The starting design is a nanobody that rests its CDR3 loop against a DUF1653 domain-containing protein from Curtobacterium sp. MCSS17_008. All structures and outcomes described here are computed predictions, not laboratory measurements.

Target sequence: MAPGRYRHFKGGEYEVVLVAKDVETEESVVVYQALYGERGHWVRSLEDFTSHVSRDGYEGPRFIRQH

Starting nanobody: EVQLVESGGGLVQPGGSLRLSCAASGRTSSLLRMAWFRQAPGQEREFVAGINLRYGRTLYADSVRGRFTNSRDNSKNTLYLQMNSLRAEDTAVYYCAAKGKDGGPDMTREFNFDYWGQGTLVTVSS

This is the structural model for those sequences.
Amino acid sequence: MAPGRYRHFKGGEYEVVLVAKDVETEESVVVYQALYGERGHWVRSLEDFTSHVSRDGYEGPRFIRQH
Amino acid sequence: EVQLVESGGGLVQPGGSLRLSCAASGRTSSLLRMAWFRQAPGQEREFVAGINLRYGRTLYADSVRGRFTNSRDNSKNTLYLQMNSLRAEDTAVYYCAAKGKDGGPDMTREFNFDYWGQGTLVTVSS
């Protein structure tokens, strides 16, 4: 997946910084920064970050690439 | 689907105490975080306290740290907010919120939550 700006389907905006691997699980994780509040950094599995959401009338990617 | 029902609000004098409860029902096994928010008239909802349901870690807004305590029962289906040393500025409608993996990461932001209760009024007045 490409680094850059993404919007969570609930409205929060984020900057994907990099993708790394967890040394214990060997799973890929996305490191991303909130562009709101204290601009905290978070991790989420690559699988979860890039997954599809179907809820509350929304159908689409969990995080939407911005340009 | 998850339903949240708050209770325990009421009228209390400054310096007094109240304990709020939030009962969660439905598909509660999908929940990762629960939190309390509050809203005074003319204000935005603000974060009060939150808890990580897996590890039990709690987070508090600076304005309530040391006065409010977040806790849960062993089933992890009921969240409590013990409010001590209440002040007039604590007057608000208190809302319980919950989220699973579909919610945003930062539990201090209301837009990151999936489920909301209808609220319980706390009035602190002499």

Residues are numbered sequentially along each chain, not by an antibody scheme. The middle of CDR3 lies against the target's aromatic Tyr14, Tyr32, Tyr36 and Trp42, while its flanks meet the target's basic Lys10, Arg44, Arg55 and Arg62 and acidic Asp48. Each mutant is made from, and compared with, the best design so far, called the parent.

The first mutant carries p.Pro105Tyr in CDR3, and the predicted effect is strongly negative. In the parent, Pro105 nestles against the target's Tyr14, Tyr32 and Trp42. The mutant cannot be placed reliably on the target. Tyrosine may be too large for this site, and it also gives up proline's restraint on the backbone.

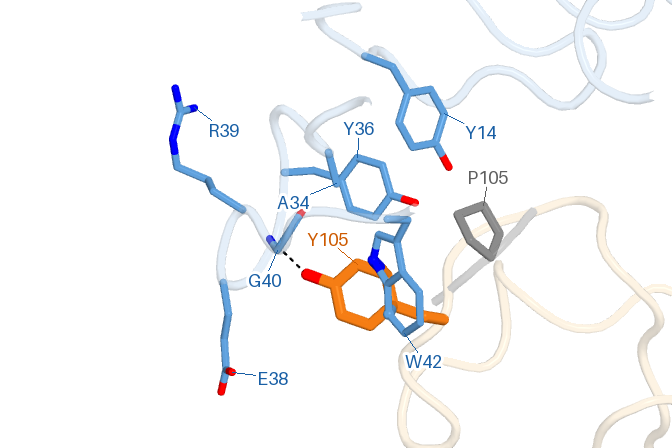
The p.Pro105Tyr site, with the old side chain in gray, the new one in orange and target residues, including Tyr14, Tyr36 and Trp42, in blue. Throughout, dashed lines are the polar contacts of just the one model drawn; the discussion ignores those that don't recur across predictions.

Pairing p.Phe111Tyr with p.Tyr115Ser in CDR3 has a negative predicted effect. The parent's Phe111 lies against target Gly12 and Tyr36, and its Tyr115 hydrogen-bonds to target Arg55. No dependable arrangement emerges for the mutant. Serine may be too short to reach the arginine, or the added hydroxyl at 111 may fit poorly.

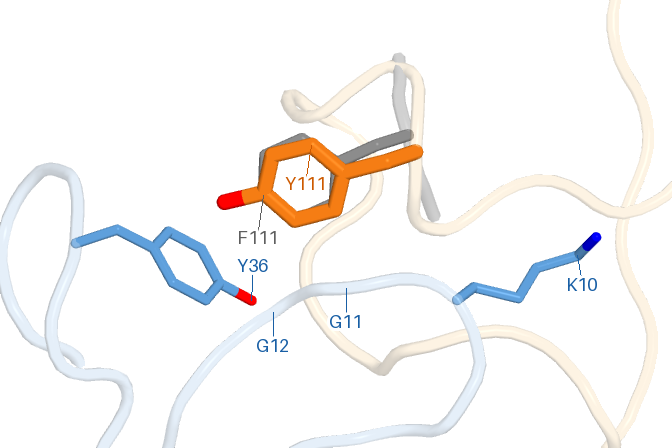
The p.Phe111Tyr site with target Lys10, Gly11, Gly12 and Tyr36.

For p.Pro105His, the predicted effect is strongly negative. Proline's fit against target Tyr14, Tyr32 and Trp42 again gives way to an uncertain complex. Histidine is smaller than tyrosine but also fares badly, suggesting that a flat aromatic ring cannot stand in for proline's compact, rigid one.

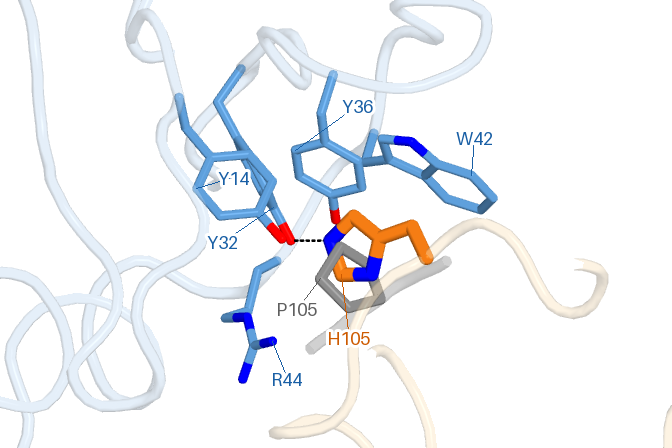
The p.Pro105His site among target Tyr14, Tyr32, Tyr36, Trp42 and Arg44.

The CDR3 mutations p.Asp102Ser, p.Arg109Tyr and p.Asp114Asn together have a negative predicted effect. Ser102 makes backbone hydrogen bonds with target His8 and Arg62 but lacks aspartate's salt bridges to Arg55 and Arg62. Asn114 loses the salt bridge to target Lys10 and only grazes Arg55 and Asp56. Tyr109 still leans on target Tyr36, although the binder's Asp106 no longer does. Removing acidic groups from opposite a basic surface is the likeliest cost.

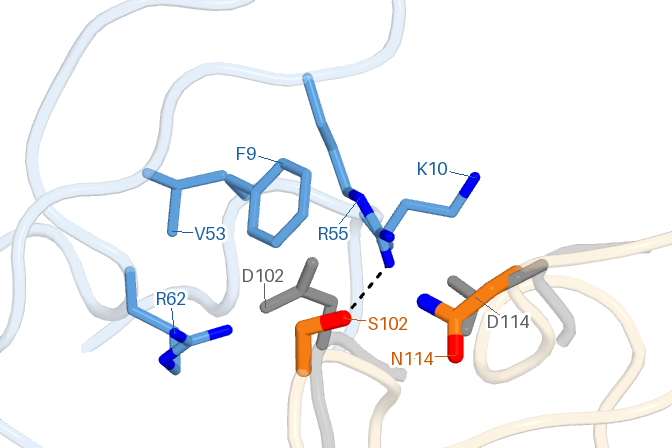
The p.Asp102Ser and p.Asp114Asn sites with target Lys10, Arg55 and Arg62.

With p.Gly100Thr in CDR3, the predicted effect is strongly positive. Gly100 has no lasting contact with the target, and threonine only brushes target Arg55, too little to explain the gain. A β-branched residue allows fewer backbone conformations than glycine, so it may steady the loop. This mutant becomes the parent.

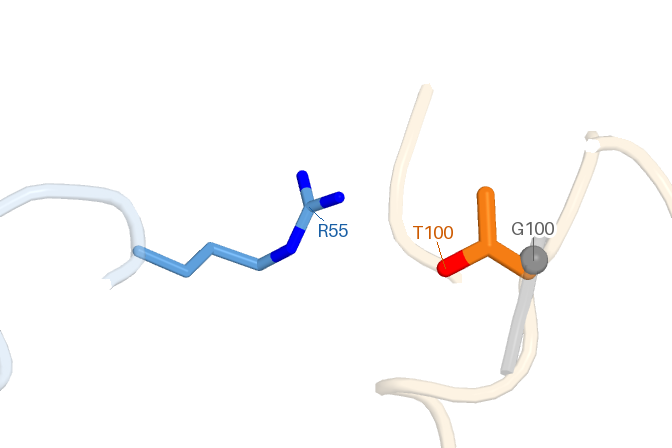
The p.Gly100Thr site beside target Arg55.

Combining p.Arg54Lys in CDR2 with p.Glu110Asp in CDR3 gives a positive predicted effect. Both mutations keep the charge while trimming the side chain. Neither position engages the target steadily before or after, so the contacts offer no explanation. Both are carried forward.

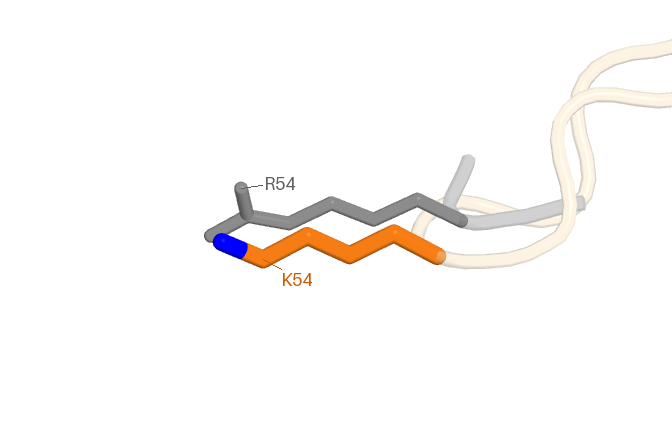
The p.Arg54Lys site, with no target residue near enough to be drawn.

The predicted effect of p.Phe113Tyr with p.Tyr115Leu, both late in CDR3, is strongly negative. In the parent, Phe113 just reaches target Lys10, and Tyr115 hydrogen-bonds to target Arg55. The mutant's placement is unresolved. Leucine has no hydroxyl to offer the arginine, but the extra hydroxyl at 113 could also disturb the loop.

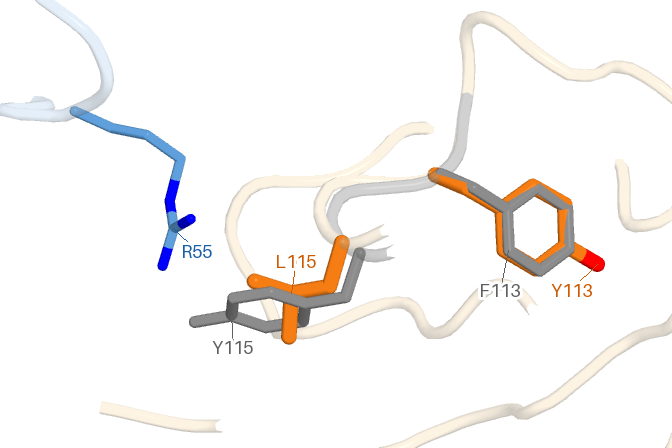
The p.Tyr115Leu and p.Phe113Tyr sites with target Arg55.

When p.Asp102Lys is joined by p.Arg109Lys, the predicted effect is strongly negative. The parent's Asp102 pairs with target Arg55 and Arg62, while its Arg109 rests on target Tyr36. No trustworthy complex is obtained for the mutant. The change at 109 is conservative, so suspicion falls on the charge reversal at 102, which would set a lysine against arginines.

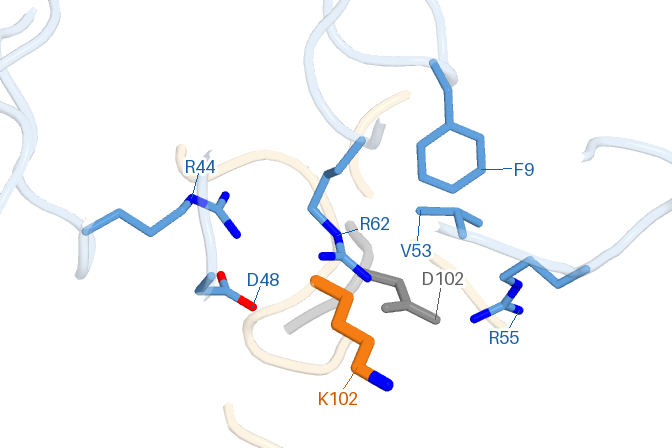
The p.Asp102Lys site with target Arg44, Asp48, Arg55 and Arg62.

A mutant bearing p.Asp106Leu and p.Asn112Gln in CDR3 shows a strongly negative predicted effect. In the parent, Asp106 lies against target Tyr36 and Trp42, and Asn112 hydrogen-bonds to that same tyrosine. The new contacts cannot be read with confidence. Leucine might seem suited to aromatic neighbours, but it changes both shape and polarity, and glutamine's extra length may misplace the amide.

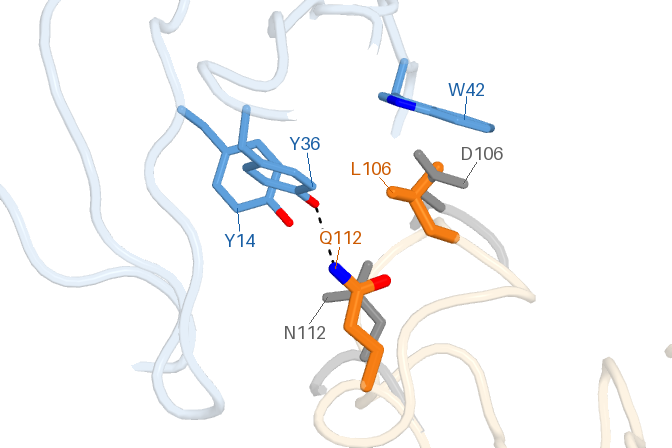
The p.Asn112Gln and p.Asp106Leu sites with target Tyr14, Tyr36 and Trp42.

In CDR1, p.Arg33Ser has an essentially neutral predicted effect. Neither side chain holds a contact with the target. A backbone hydrogen bond appears between binder Gly103 and target His8, but it brings no clear benefit, and the parent is retained.

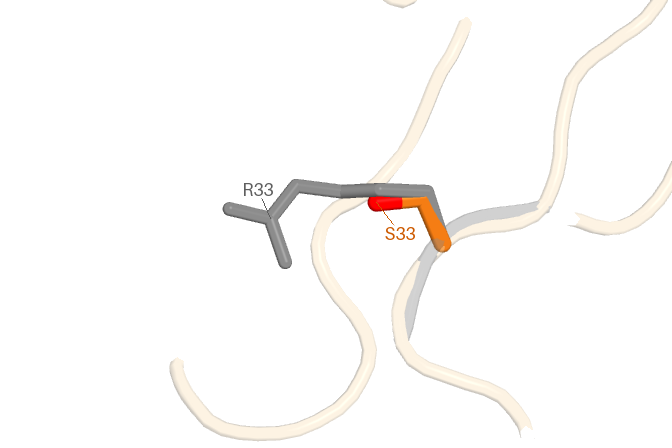
The p.Arg33Ser site, with no target residue within drawing range.

For p.Gly104Arg with p.Arg109Gln, both in CDR3, the predicted effect is negative. Gly104 only skims target His8, Tyr14 and Arg44, whereas arginine presses against His8 and the like-charged Lys10. Gln109 stays on target Tyr36, but the nanobody shifts. Its Lys101 loses its bonds to target Arg44 and Asp48, and its Asp102 stops resting on target Arg55. In exchange, Asp102 lies against target His8 and pairs with Lys10, and binder Gly103 gains a backbone hydrogen bond to target Tyr32. The bulky cation probably pushes the loop into a poorer position.

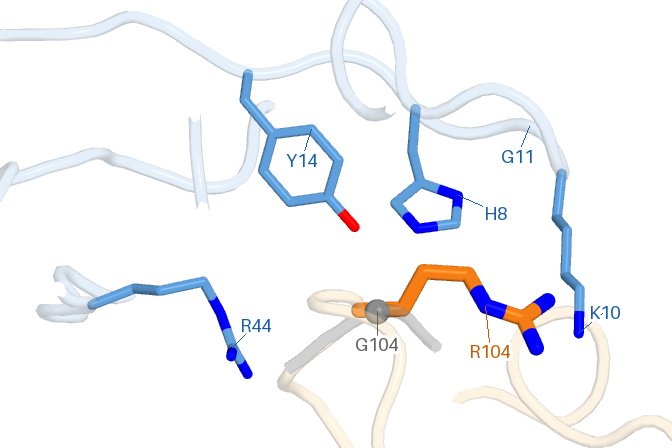
The p.Gly104Arg site with target His8, Lys10, Tyr14 and Arg44.

Together, p.Pro105Ala, p.Phe113Tyr and p.Asp114Ala have a strongly negative predicted effect. The mutant has no well-defined position on the target. Ala105 offers less surface than proline to target Tyr14, Tyr32 and Trp42, and Ala114 cannot form the salt bridges that the parent's aspartate now makes with target Lys10 and Arg55. Binder position 113, lightly touching target Lys10 in the parent, changes too, so the blame cannot be divided.

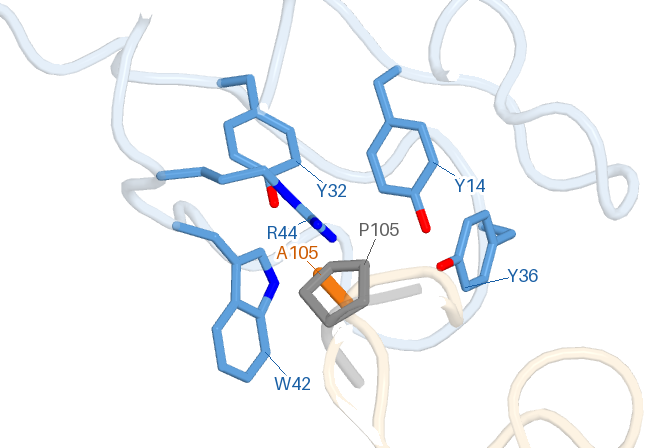
The p.Pro105Ala site with target Tyr14, Tyr32 and Trp42.

The predicted effect of p.Arg109Leu with p.Phe111Val is strongly negative. Leu109 keeps the contact with target Tyr36, but Val111 loses phenylalanine's hold on that ring and only grazes target Lys10 and Gly12. The salt bridge between binder Lys101 and target Asp48 also disappears. A plausible reading is that valine is too short to replace the aromatic packing.

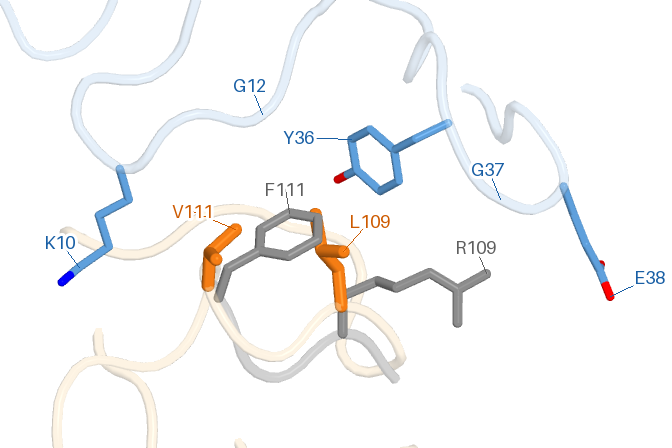
The p.Phe111Val and p.Arg109Leu sites with target Lys10, Gly12 and Tyr36.

Introducing p.Arg33Ser in CDR1 with p.Lys99Leu and p.Arg109Ala in CDR3 gives a positive predicted effect. Binder positions 33 and 99 make no persistent target contact before or after. Ala109 still meets target Tyr36, so that contact does not need a long side chain. The backbone hydrogen bond from binder Gly103 to target His8 returns, as it did with the neutral p.Arg33Ser alone. Each mutation removes a positive charge, which may suit this basic site, though none can be credited individually. This mutant becomes the parent.

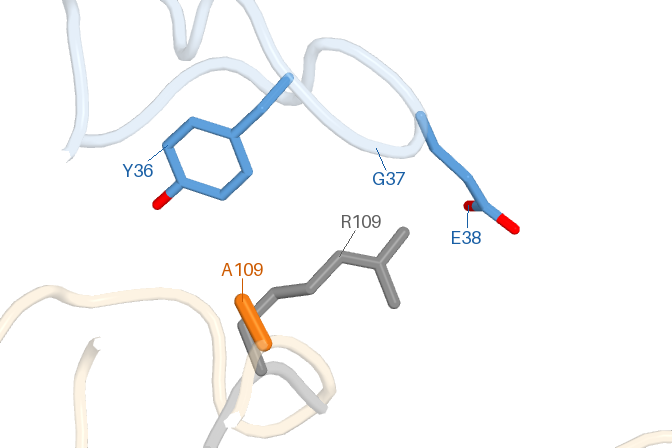
The p.Arg109Ala site with target Tyr36, Gly37 and Glu38.

With the adjacent CDR3 mutations p.Lys101Asp and p.Asp102Leu, the predicted effect is strongly negative. Asp101 makes backbone hydrogen bonds with target Arg44 and Arg62 but forfeits lysine's salt bridge to Asp48. Leu102 keeps the backbone bond to target His8 and still lies on Arg55, yet cannot pair with the charges of Arg55 and Arg62. Binder Gly103 also loses its bond to target His8, and binder Asp114 its packing against target Arg55. The surviving contacts apparently cannot make up for the missing charge pairs.

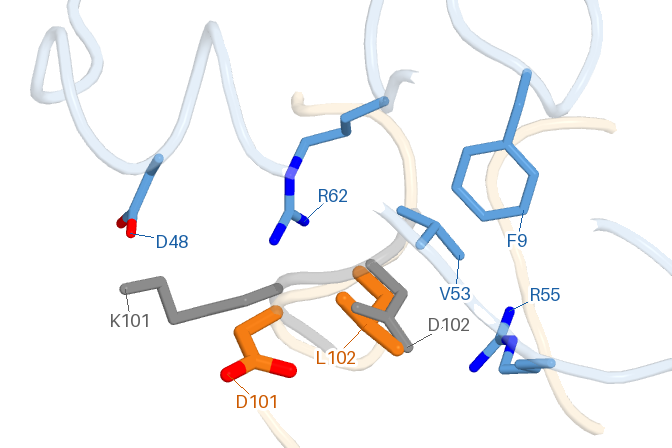
The p.Asp102Leu and p.Lys101Asp sites with target Asp48, Arg55 and Arg62.

For p.Ser30Ile in CDR1, the predicted effect is about neutral. Neither serine nor isoleucine settles against the target, so the added hydrophobic surface seems to find no partner there. The parent stands.

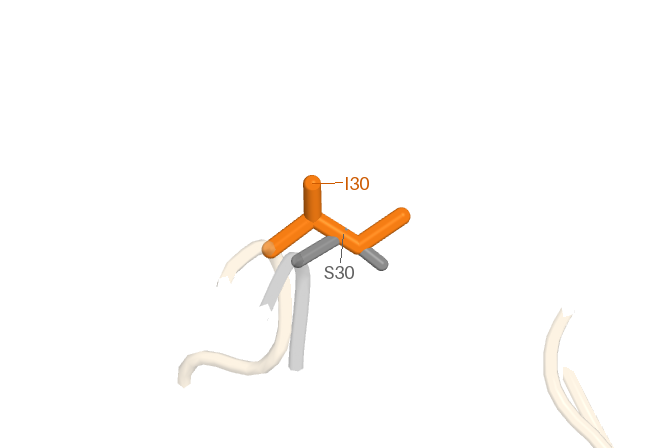
The p.Ser30Ile site, with no target residue close enough to show.

The best design overall carries p.Arg33Ser, p.Arg54Lys, p.Lys99Leu, p.Gly100Thr, p.Arg109Ala and p.Glu110Asp. Relative to the starting nanobody, their combined predicted effect is strongly positive, and the interface is modelled with confidence.

Final nanobody: EVQLVESGGGLVQPGGSLRLSCAASGRTSSLLSMAWFRQAPGQEREFVAGINLKYGRTLYADSVRGRFTNSRDNSKNTLYLQMNSLRAEDTAVYYCAALTKDGGPDMTADFNFDYWGQGTLVTVSS

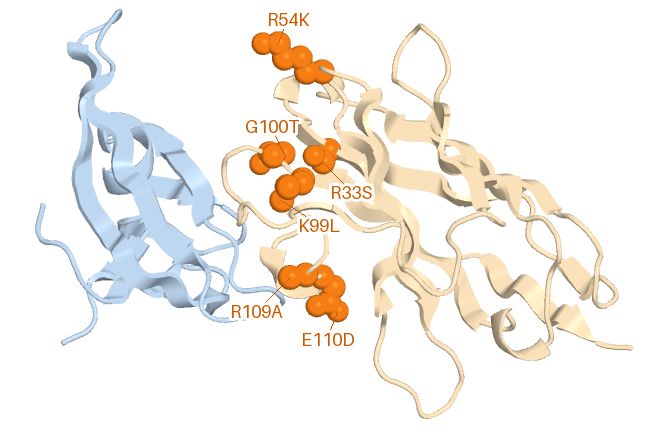
The whole final complex, with the target in pale blue, the binder in pale orange and side chains that differ from the start as orange spheres.

Against this target, the predictions favor a CDR3 that matches both the charged and the aromatic surface. For the charges, they favor aspartate at binder position 102 facing target Arg55 and Arg62, aspartate at 114 facing target Lys10 and Arg55, and lysine at 101 facing target Asp48. For the aromatics, they favor a compact proline at 105 against target Tyr14, Tyr32 and Trp42, with the binder's Asp106, Phe111 and Asn112 gathered around target Tyr36. Binder Tyr115 adds a hydrogen bond to target Arg55. Among these preferences, only the proline is tested by single mutations; the rest are inferred from combinations.

The predicted gains come from around this core. Threonine at 100 is the clearest, alanine suffices at 109, and shedding positive charges that have no acidic partner on the target may help. The predictions disfavor aromatic replacements at 105, and combinations that remove or reverse the paired charges, shrink Phe111, replace Tyr115 or put a large cation at 104.